# Nanobody variants against the restriction enzyme HgiEI

HgiEI is a type II restriction enzyme from Herpetosiphon aurantiacus. The site considered here is a largely helical surface with adjoining loops and strands.

Target sequence: MAINPITRNKIKDYLNSFIQQQLSVYRERSLREFQDVDSYLPSLSKDGDLKPFHASLIPASIMRLNRFERSLSTGLGSTFEECTRLIALDHHAVALRNYDIQAALDQAQWAAIDQLISIIDRGLKHQTPSLNQMLEQIQSIPLTGILETHIVRADLYIQRHDGSELFFEIKSPKPNKGQCLEVMQRLLRIYTIKQQSAVPVKAFYAMAYNPWGISRASYRSSNTKKYTDFSNAVVIGQEFWSLIGEPSTYTELLEIYHEVGLAKSAEITQKLLQ

Starting nanobody (VHH) sequence: QVQLVETGGGLVQPGGSLRLSCTASGFSFSRWSMNWVRQAPGKGLEWLSGITSSGGSTSYADSVKGRFTISRDNAKNTLYLQMNSLQPDDTAVYFCAKYMPFELYGSDDADDEWGQGTQVTVSS

Backbone model:
Amino acid sequence: MAINPITRNKIKDYLNSFIQQQLSVYRERSLREFQDVDSYLPSLSKDGDLKPFHASLIPASIMRLNRFERSLSTGLGSTFEECTRLIALDHHAVALRNYDIQAALDQAQWAAIDQLISIIDRGLKHQTPSLNQMLEQIQSIPLTGILETHIVRADLYIQRHDGSELFFEIKSPKPNKGQCLEVMQRLLRIYTIKQQSAVPVKAFYAMAYNPWGISRASYRSSNTKKYTDFSNAVVIGQEFWSLIGEPSTYTELLEIYHEVGLAKSAEITQKLLQ
Amino acid sequence: QVQLVETGGGLVQPGGSLRLSCTASGFSFSRWSMNWVRQAPGKGLEWLSGITSSGGSTSYADSVKGRFTISRDNAKNTLYLQMNSLQPDDTAVYFCAKYMPFELYGSDDADDEWGQGTQVTVSS
Repeated sequence: MAINPITRNKIKDYLNSFIQQQLSVYRERSLREFQDVDSYLPSLSKDGDLKPFHASLIPASIMRLNRFERSLSTGLGSTFEECTRLIALDHHAVALRNYDIQAALDQAQWAAIDQLISIIDRGLKHQTPSLNQMLEQIQSIPLTGILETHIVRADLYIQRHDGSELFFEIKSPKPNKGQCLEVMQRLLRIYTIKQQSAVPVKAFYAMAYNPWGISRASYRSSNTKKYTDFSNAVVIGQEFWSLIGEPSTYTELLEIYHEVGLAKSAEITQKLLQ
Repeated sequence: QVQLVETGGGLVQPGGSLRLSCTASGFSFSRWSMNWVRQAPGKGLEWLSGITSSGGSTSYADSVKGRFTISRDNAKNTLYLQMNSLQPDDTAVYFCAKYMPFELYGSDDADDEWGQGTQVTVSS
């Protein structure tokens, strides 16, 4: 099994705590029911929770379910990051979250990266981005001789047993344009910095699952395909989890999520439908 | 246009030595880290060694550590691999690369800027 029993238990404990936190937050914050216009309009909410058009059209029980699902979806990203760290520690020499790279590059190199991202943003090119072409341009810029030091953060850093390094930005499989540009800028920065490294380096936009199907060929996000180097920058679903652990890691992890969900099923239903 | 031309391969007896060269053109060689990789018949690519753009730091795969030495001459745009104590399982085509091979299924390889490679054959 790619996920050993100790790590499996840590993941289960983490996911149980995650679900409990999500349920307690939403149980403690009652929705304002819409009985009529005159009673709803004077309502105040210190947390900005009023939704008069939603509350007038949609029953409170459904709105409560919708709030829970949105909060759960937002929080799931953190579960992917932690599960990745826990699994990677069993398969690799080093696994660290929120890893900072402090590096000095020529100021022209930093500026070239920002310019290339601006070109993609403004739509001045008709073709999808190429990491290789952009790195060639960055490495061809005349140098000023003035170094600037910056810190670049990766969501996850892995050092493999052979010394090679992997960097991951673990993000939504349905990004908007801005998210795509932010990740591409970060990947370019990492690759440019790592031209000073003698070990193999790869940096990725990591997606924990593919919302369109099992295979890469089924993936349909126009933003990702238009604003990233999809073939070379993105690892999705089983591709990502195979790098973290083994080819079976994706299936095994999903089974763990399902086991926790089954064990919590009655409690989730009771607390949300009350 | 990026060009990488590998030379120095050949037939050598077990225990022998070869020095490979890679001449680079079409890019700013001195600003790139460089690598040696090899491909044995019927097998995938194997990373062997890397060197920083300045030549100040090197790294080696365990299979070649202590036997192979990577170096570079930025004035000549040339990368070198000194191979000593060669064994029959070192038989392969050797390539230099400025990018690391991407090993995952479905990747369009941004590292398609490869030379022809140079054949090394170790046999008695």

None of these nanobodies was made or assayed, and all structures and outcomes are predictions. Residues are numbered sequentially along each chain, without an antibody numbering scheme.

In the starting model, the binder's CDR1 lay against target residues L135 to L143 and reached target Q195. CDR2 and framework W47 met the target's Q196 to P200 stretch, while CDR3 contacted target N132, E136 and P200. Each variant was built on, and compared with, the working design, meaning the highest-ranked sequence up to that point.

## CDR contacts around target N132 and Q195

The CDR1 mutations W32->L and S33->N together ranked far lower than the starting design. Binder W32 had rested against target L135, E136, Q139 and Q195, and binder S33 had hydrogen-bonded to Q195 through both backbone and side chain. The variant had no reliable pose. A smaller packing surface or crowding at Q195 could have been responsible, but the two mutations were not separated.

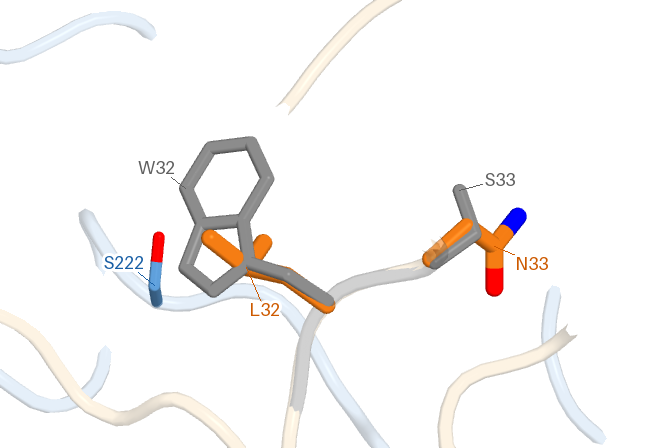
W32->L and S33->N near target S222, with the previous binder overlaid on the new pose, old side chains in gray, new ones in orange and target residues in blue. Each close-up shows one of several predicted models, with close polar atoms joined by dashes; only those that persist from model to model count as bonds in the text.

Pairing T52->S in CDR2 with E113->Y in CDR3 gave a variant that ranked higher and became the working design. Serine kept the threonine's contacts with target Q196 and S197 but lost A198, while neighboring binder S53 gained hydrogen bonds to the backbone of target Q195. Binder E113 had hydrogen-bonded to target N132 while lying near the negative charge of target E136; the neutral tyrosine packed against N132. Relief of repulsion, a closer CDR2 fit or both may have helped.

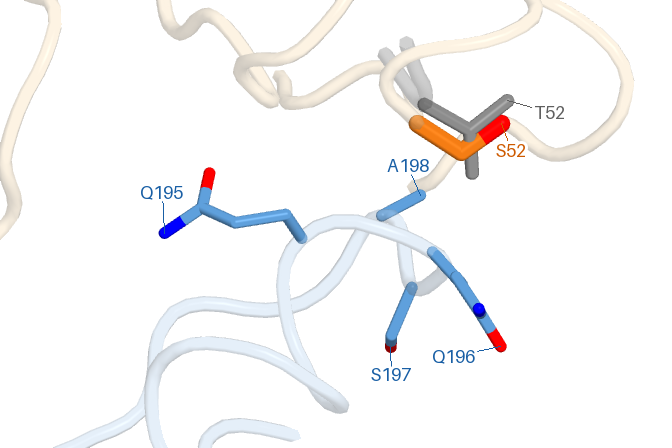
T52->S beside target Q195, Q196, S197 and A198.

## CDR3 near target N232

D108->Y left the ranking about level and was not kept. The CDR3 aspartate had made no persistent contact, and tyrosine only grazed target N232, consistent with a peripheral position.

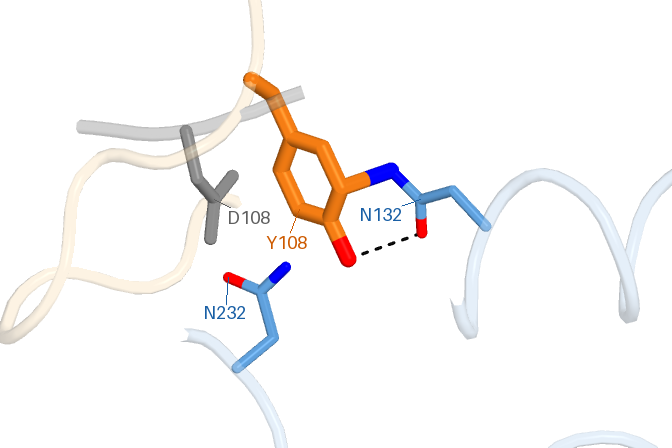
D108->Y with target N132 and N232, the previous binder overlaid on the new pose.

With D108->T, the design ranked about the same, so aspartate stayed. Threonine touched target S231 and hydrogen-bonded to target N232. Elsewhere, the backbone of binder P101 bonded to target K202, and binder F102 met target L131 and Y191. These added contacts did not explain the unchanged rank.

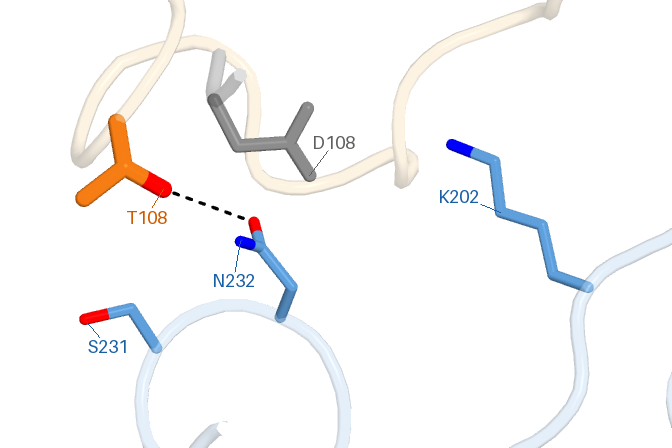
D108->T with target K202, S231 and N232.

## CDR1 along target L135 to L143

The single CDR1 mutation R31->S ranked far lower. Arginine had hydrogen-bonded to the backbone of target Q139 and I141 and lain against target Q139 and L143. With serine, the binder could not be placed reliably, suggesting that the long side chain and its hydrogen-bond donors anchored this loop.

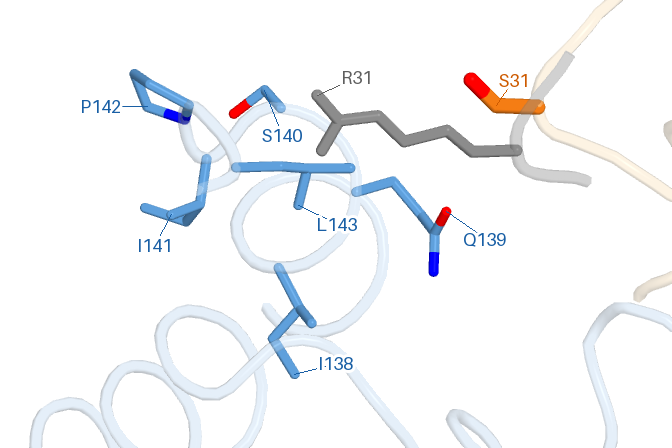
R31->S beside target residues I138 to L143.

A variant carrying W32->Y in CDR1 and D108->L in CDR3 ranked higher, and both mutations were carried forward. Tyrosine preserved the tryptophan's packing with target L135, E136 and Q139, gave up Q195, and added hydrogen bonds to the E136 side chain and the L135 and E136 backbone. Target E136 also gained hydrogen bonds to binder S28 but lost its salt bridge to binder K98. Binder L108 made no lasting contact, so the hydroxyl-bearing ring at 32 was the likelier contributor, although it was not examined alone.

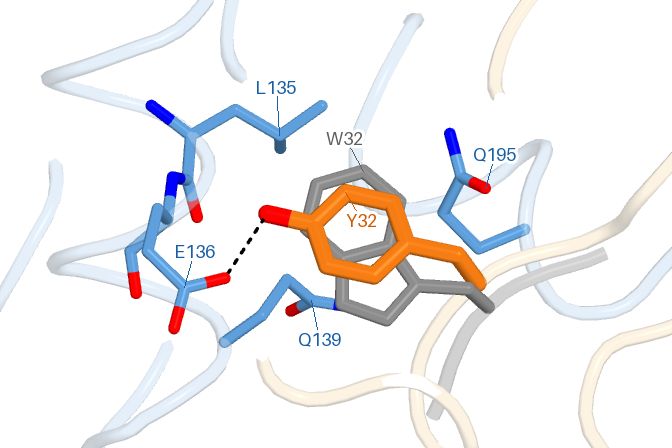
W32->Y with target L135, E136, Q139 and Q195.

## CDR2 and CDR3 at the target S197 to P200 loop

Introducing S52->Y in CDR2 with M100->Y and A110->Y in CDR3 produced a far lower rank. Binder S52 had fitted against target Q196 and S197, binder M100 had covered target P200, and binder A110 had brushed target N232. No dependable pose remained. Since the small serine sat directly against the target, crowding at 52 was one plausible cause.

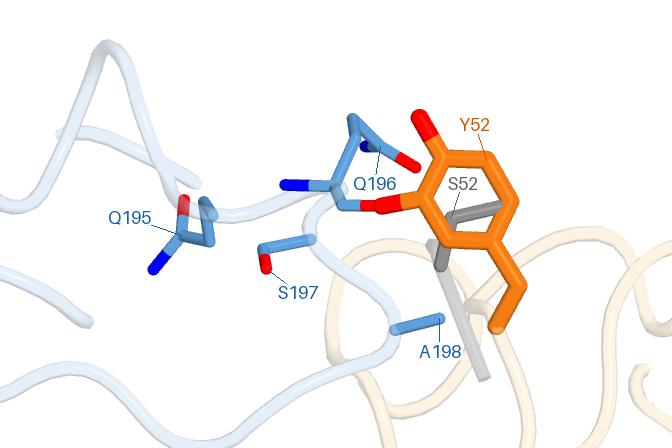
S52->Y beside target residues Q195 to A198.

S59->M in CDR2, combined with M100->Y, probably ranked lower and was set aside. Methionine spread over target G163, A198 and V199 but lacked the serine's hydrogen bond to the A198 backbone. Binder Y100 contacted target P200 as M100 had. The wider packing may not have repaid the lost bond, though the tyrosine could also have contributed.

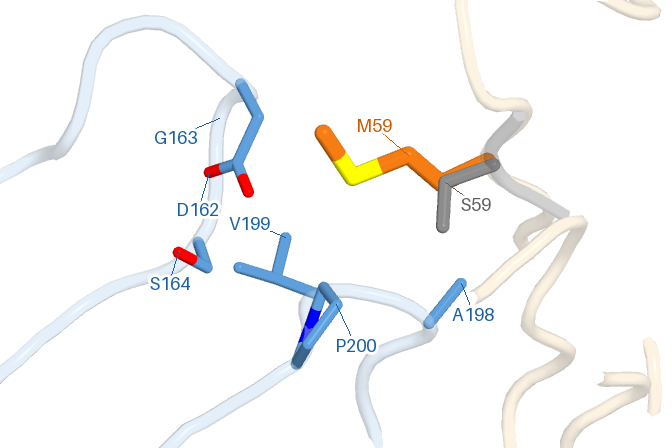
S59->M with target D162 to S164 and A198 to P200.

## CDR1 and CDR3 around target L131 to E136

The combination of T28 in place of serine (S28->T) in CDR1 with M100->F and D111->F in CDR3 ranked higher and became the working design. Threonine retained the hydrogen bonds to target E136, and binder F100 stayed against target P200. Binder D111 had hydrogen-bonded to target N132 and N232 but sat near the like charge of target D229. Its replacement, phenylalanine, packed among target L131, N132, Y191 and N232.

Binder K98 and Y113 also gained hydrogen bonds to target N132, which lost its contact with binder Y99. Exchanging a repelled charge for a ring on a partly hydrophobic patch was a reasonable explanation, but no mutation could be credited individually.

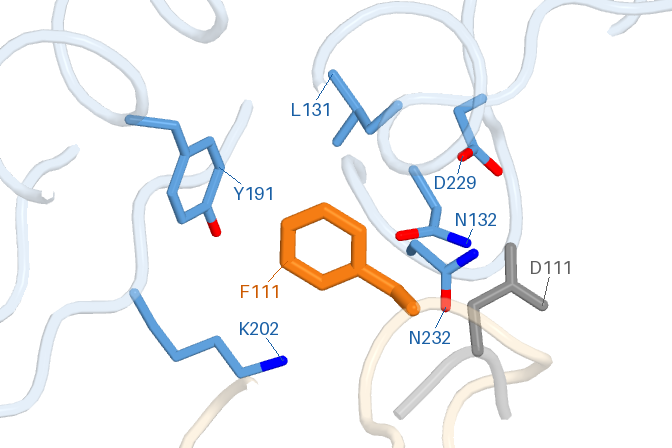
D111->F with target L131, N132, Y191, K202, D229 and N232.

## Contacts across the three CDRs

T28->S with S33->I, both in CDR1, ranked far lower. Binder T28 had hydrogen-bonded to target E136 and binder S33 to target Q195, whereas the variant had no trustworthy pose. Serine at 28 had made the same bonds earlier, so suspicion fell on isoleucine, which is branched and has no hydroxyl to offer Q195.

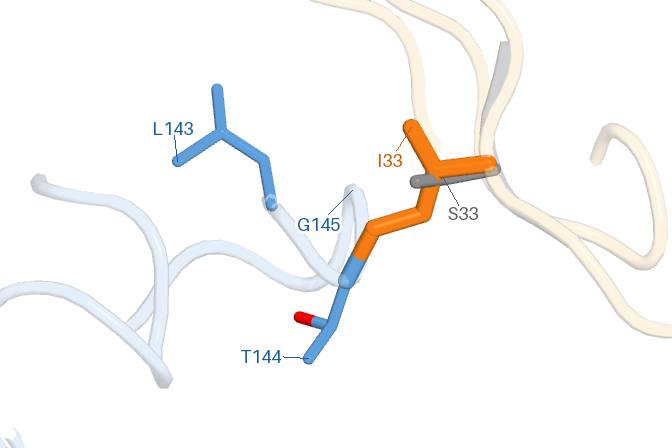
S33->I with target L143, T144 and G145, the previous binder overlaid on the new pose.

A far lower rank followed T28->S, S53->K and F111->D. The working design's threonine had bonded to target E136, its CDR2 serine to the backbone of target Q195, and its phenylalanine had covered the target L131 and Y191 patch. The new contacts could not be established. Lysine may have fitted poorly in the serine's place, and aspartate may have restored the repulsion from target D229.

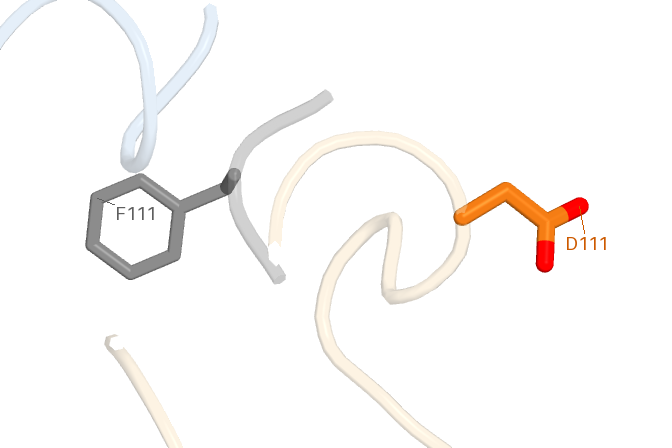
F111->D, with the previous binder overlaid on the new pose.

The variant with R31->F, S52->N and F111->I, one mutation in each CDR, ranked far lower. Its placement was uncertain. Phenylalanine cannot reproduce the arginine's side-chain bonds to the backbone of target Q139 and I141, so the result agreed with R31->S. Disturbed packing at target Q196 and S197, or around target Y191, could have added to the loss.

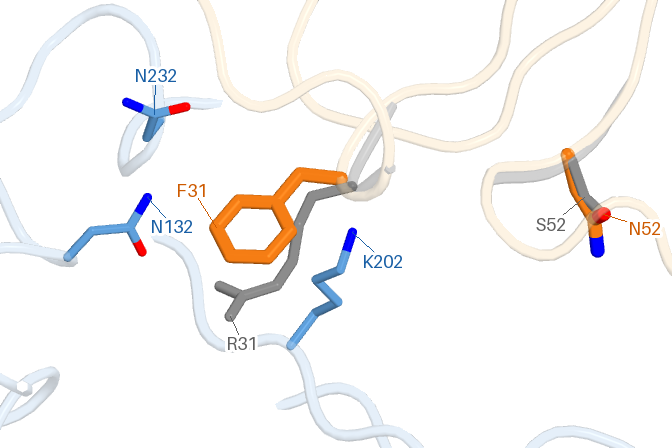
R31->F and S52->N with target N132, K202 and N232, the previous binder overlaid on the new pose.

When T28->S and F111->D accompanied G50->N in CDR2, the design ranked far lower. The binder adopted a different pose, in which its positions 28 and 111 no longer held the target. Binder G50 had only skimmed target A198, whereas N50 lay against target P247. Because S28 and D111 had been compatible with the original pose, the added side chain at 50 may have prompted the shift.

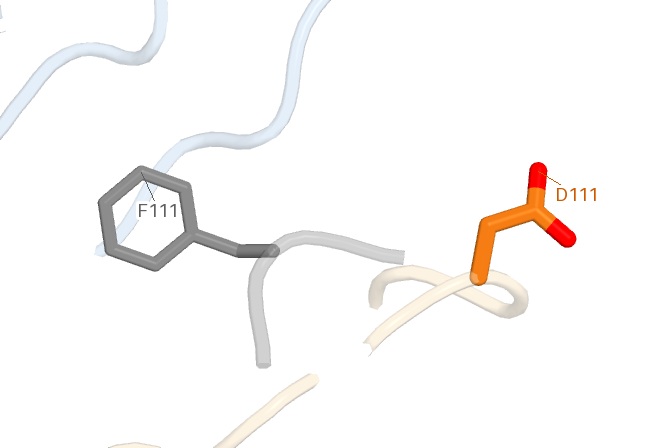
F111->D in this variant, with the previous binder superimposed on the new pose.

R31->S together with G50->W ranked far lower. No convincing pose replaced the arginine's hold on target Q139 and I141 or the glycine's slight contact with target A198. R31->S had been very damaging alone, so the tryptophan's effect could not be judged.

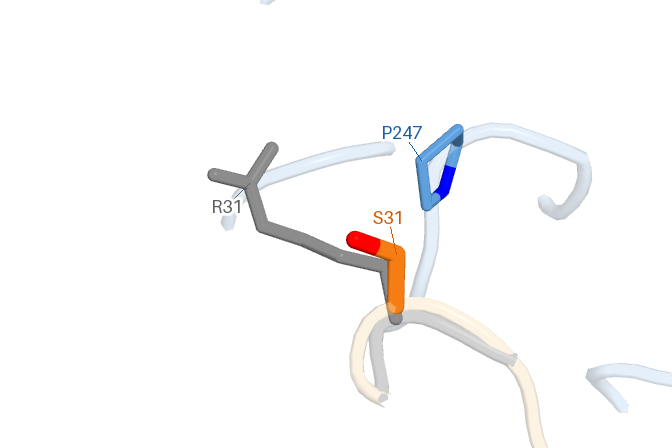
R31->S with target P247, the previous binder overlaid on the new pose.

## The complete interface

The best design ranked far higher than the start and had a confidently predicted interface. It carried S28->T, W32->Y, T52->S, M100->F, D108->L, D111->F and E113->Y.

Final sequence: QVQLVETGGGLVQPGGSLRLSCTASGFTFSRYSMNWVRQAPGKGLEWLSGISSSGGSTSYADSVKGRFTISRDNAKNTLYLQMNSLQPDDTAVYFCAKYFPFELYGSLDAFDYWGQGTQVTVSS

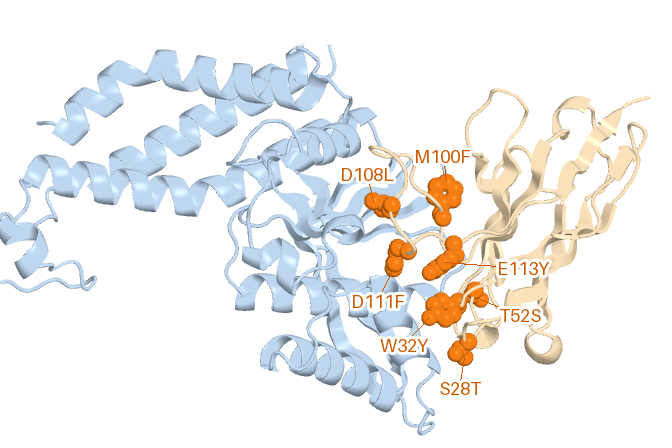
The final complex, with the target in pale blue, the binder in pale orange and side chains that differ from the start as orange spheres.

In the binder's CDR1, the predictions favored arginine at 31, reaching the backbone of target Q139 and I141; this was the only preference isolated by a single mutation. Grouped mutations supported hydroxyl-bearing T28 and Y32 against target E136, and small serines at binder positions 33, 52, 53 and probably 59 along target Q195 to A198. In CDR3, the favored design placed uncharged aromatic residues at 100 against target P200, at 111 against target L131 and Y191, and at 113 against target N132. Binder position 108 tolerated varied side chains.

The predictions argued against losing binder R31 and, less directly, against enlarging positions 33, 50, 52 or 53 or placing acidic side chains at 111 and 113, near target D229 and E136.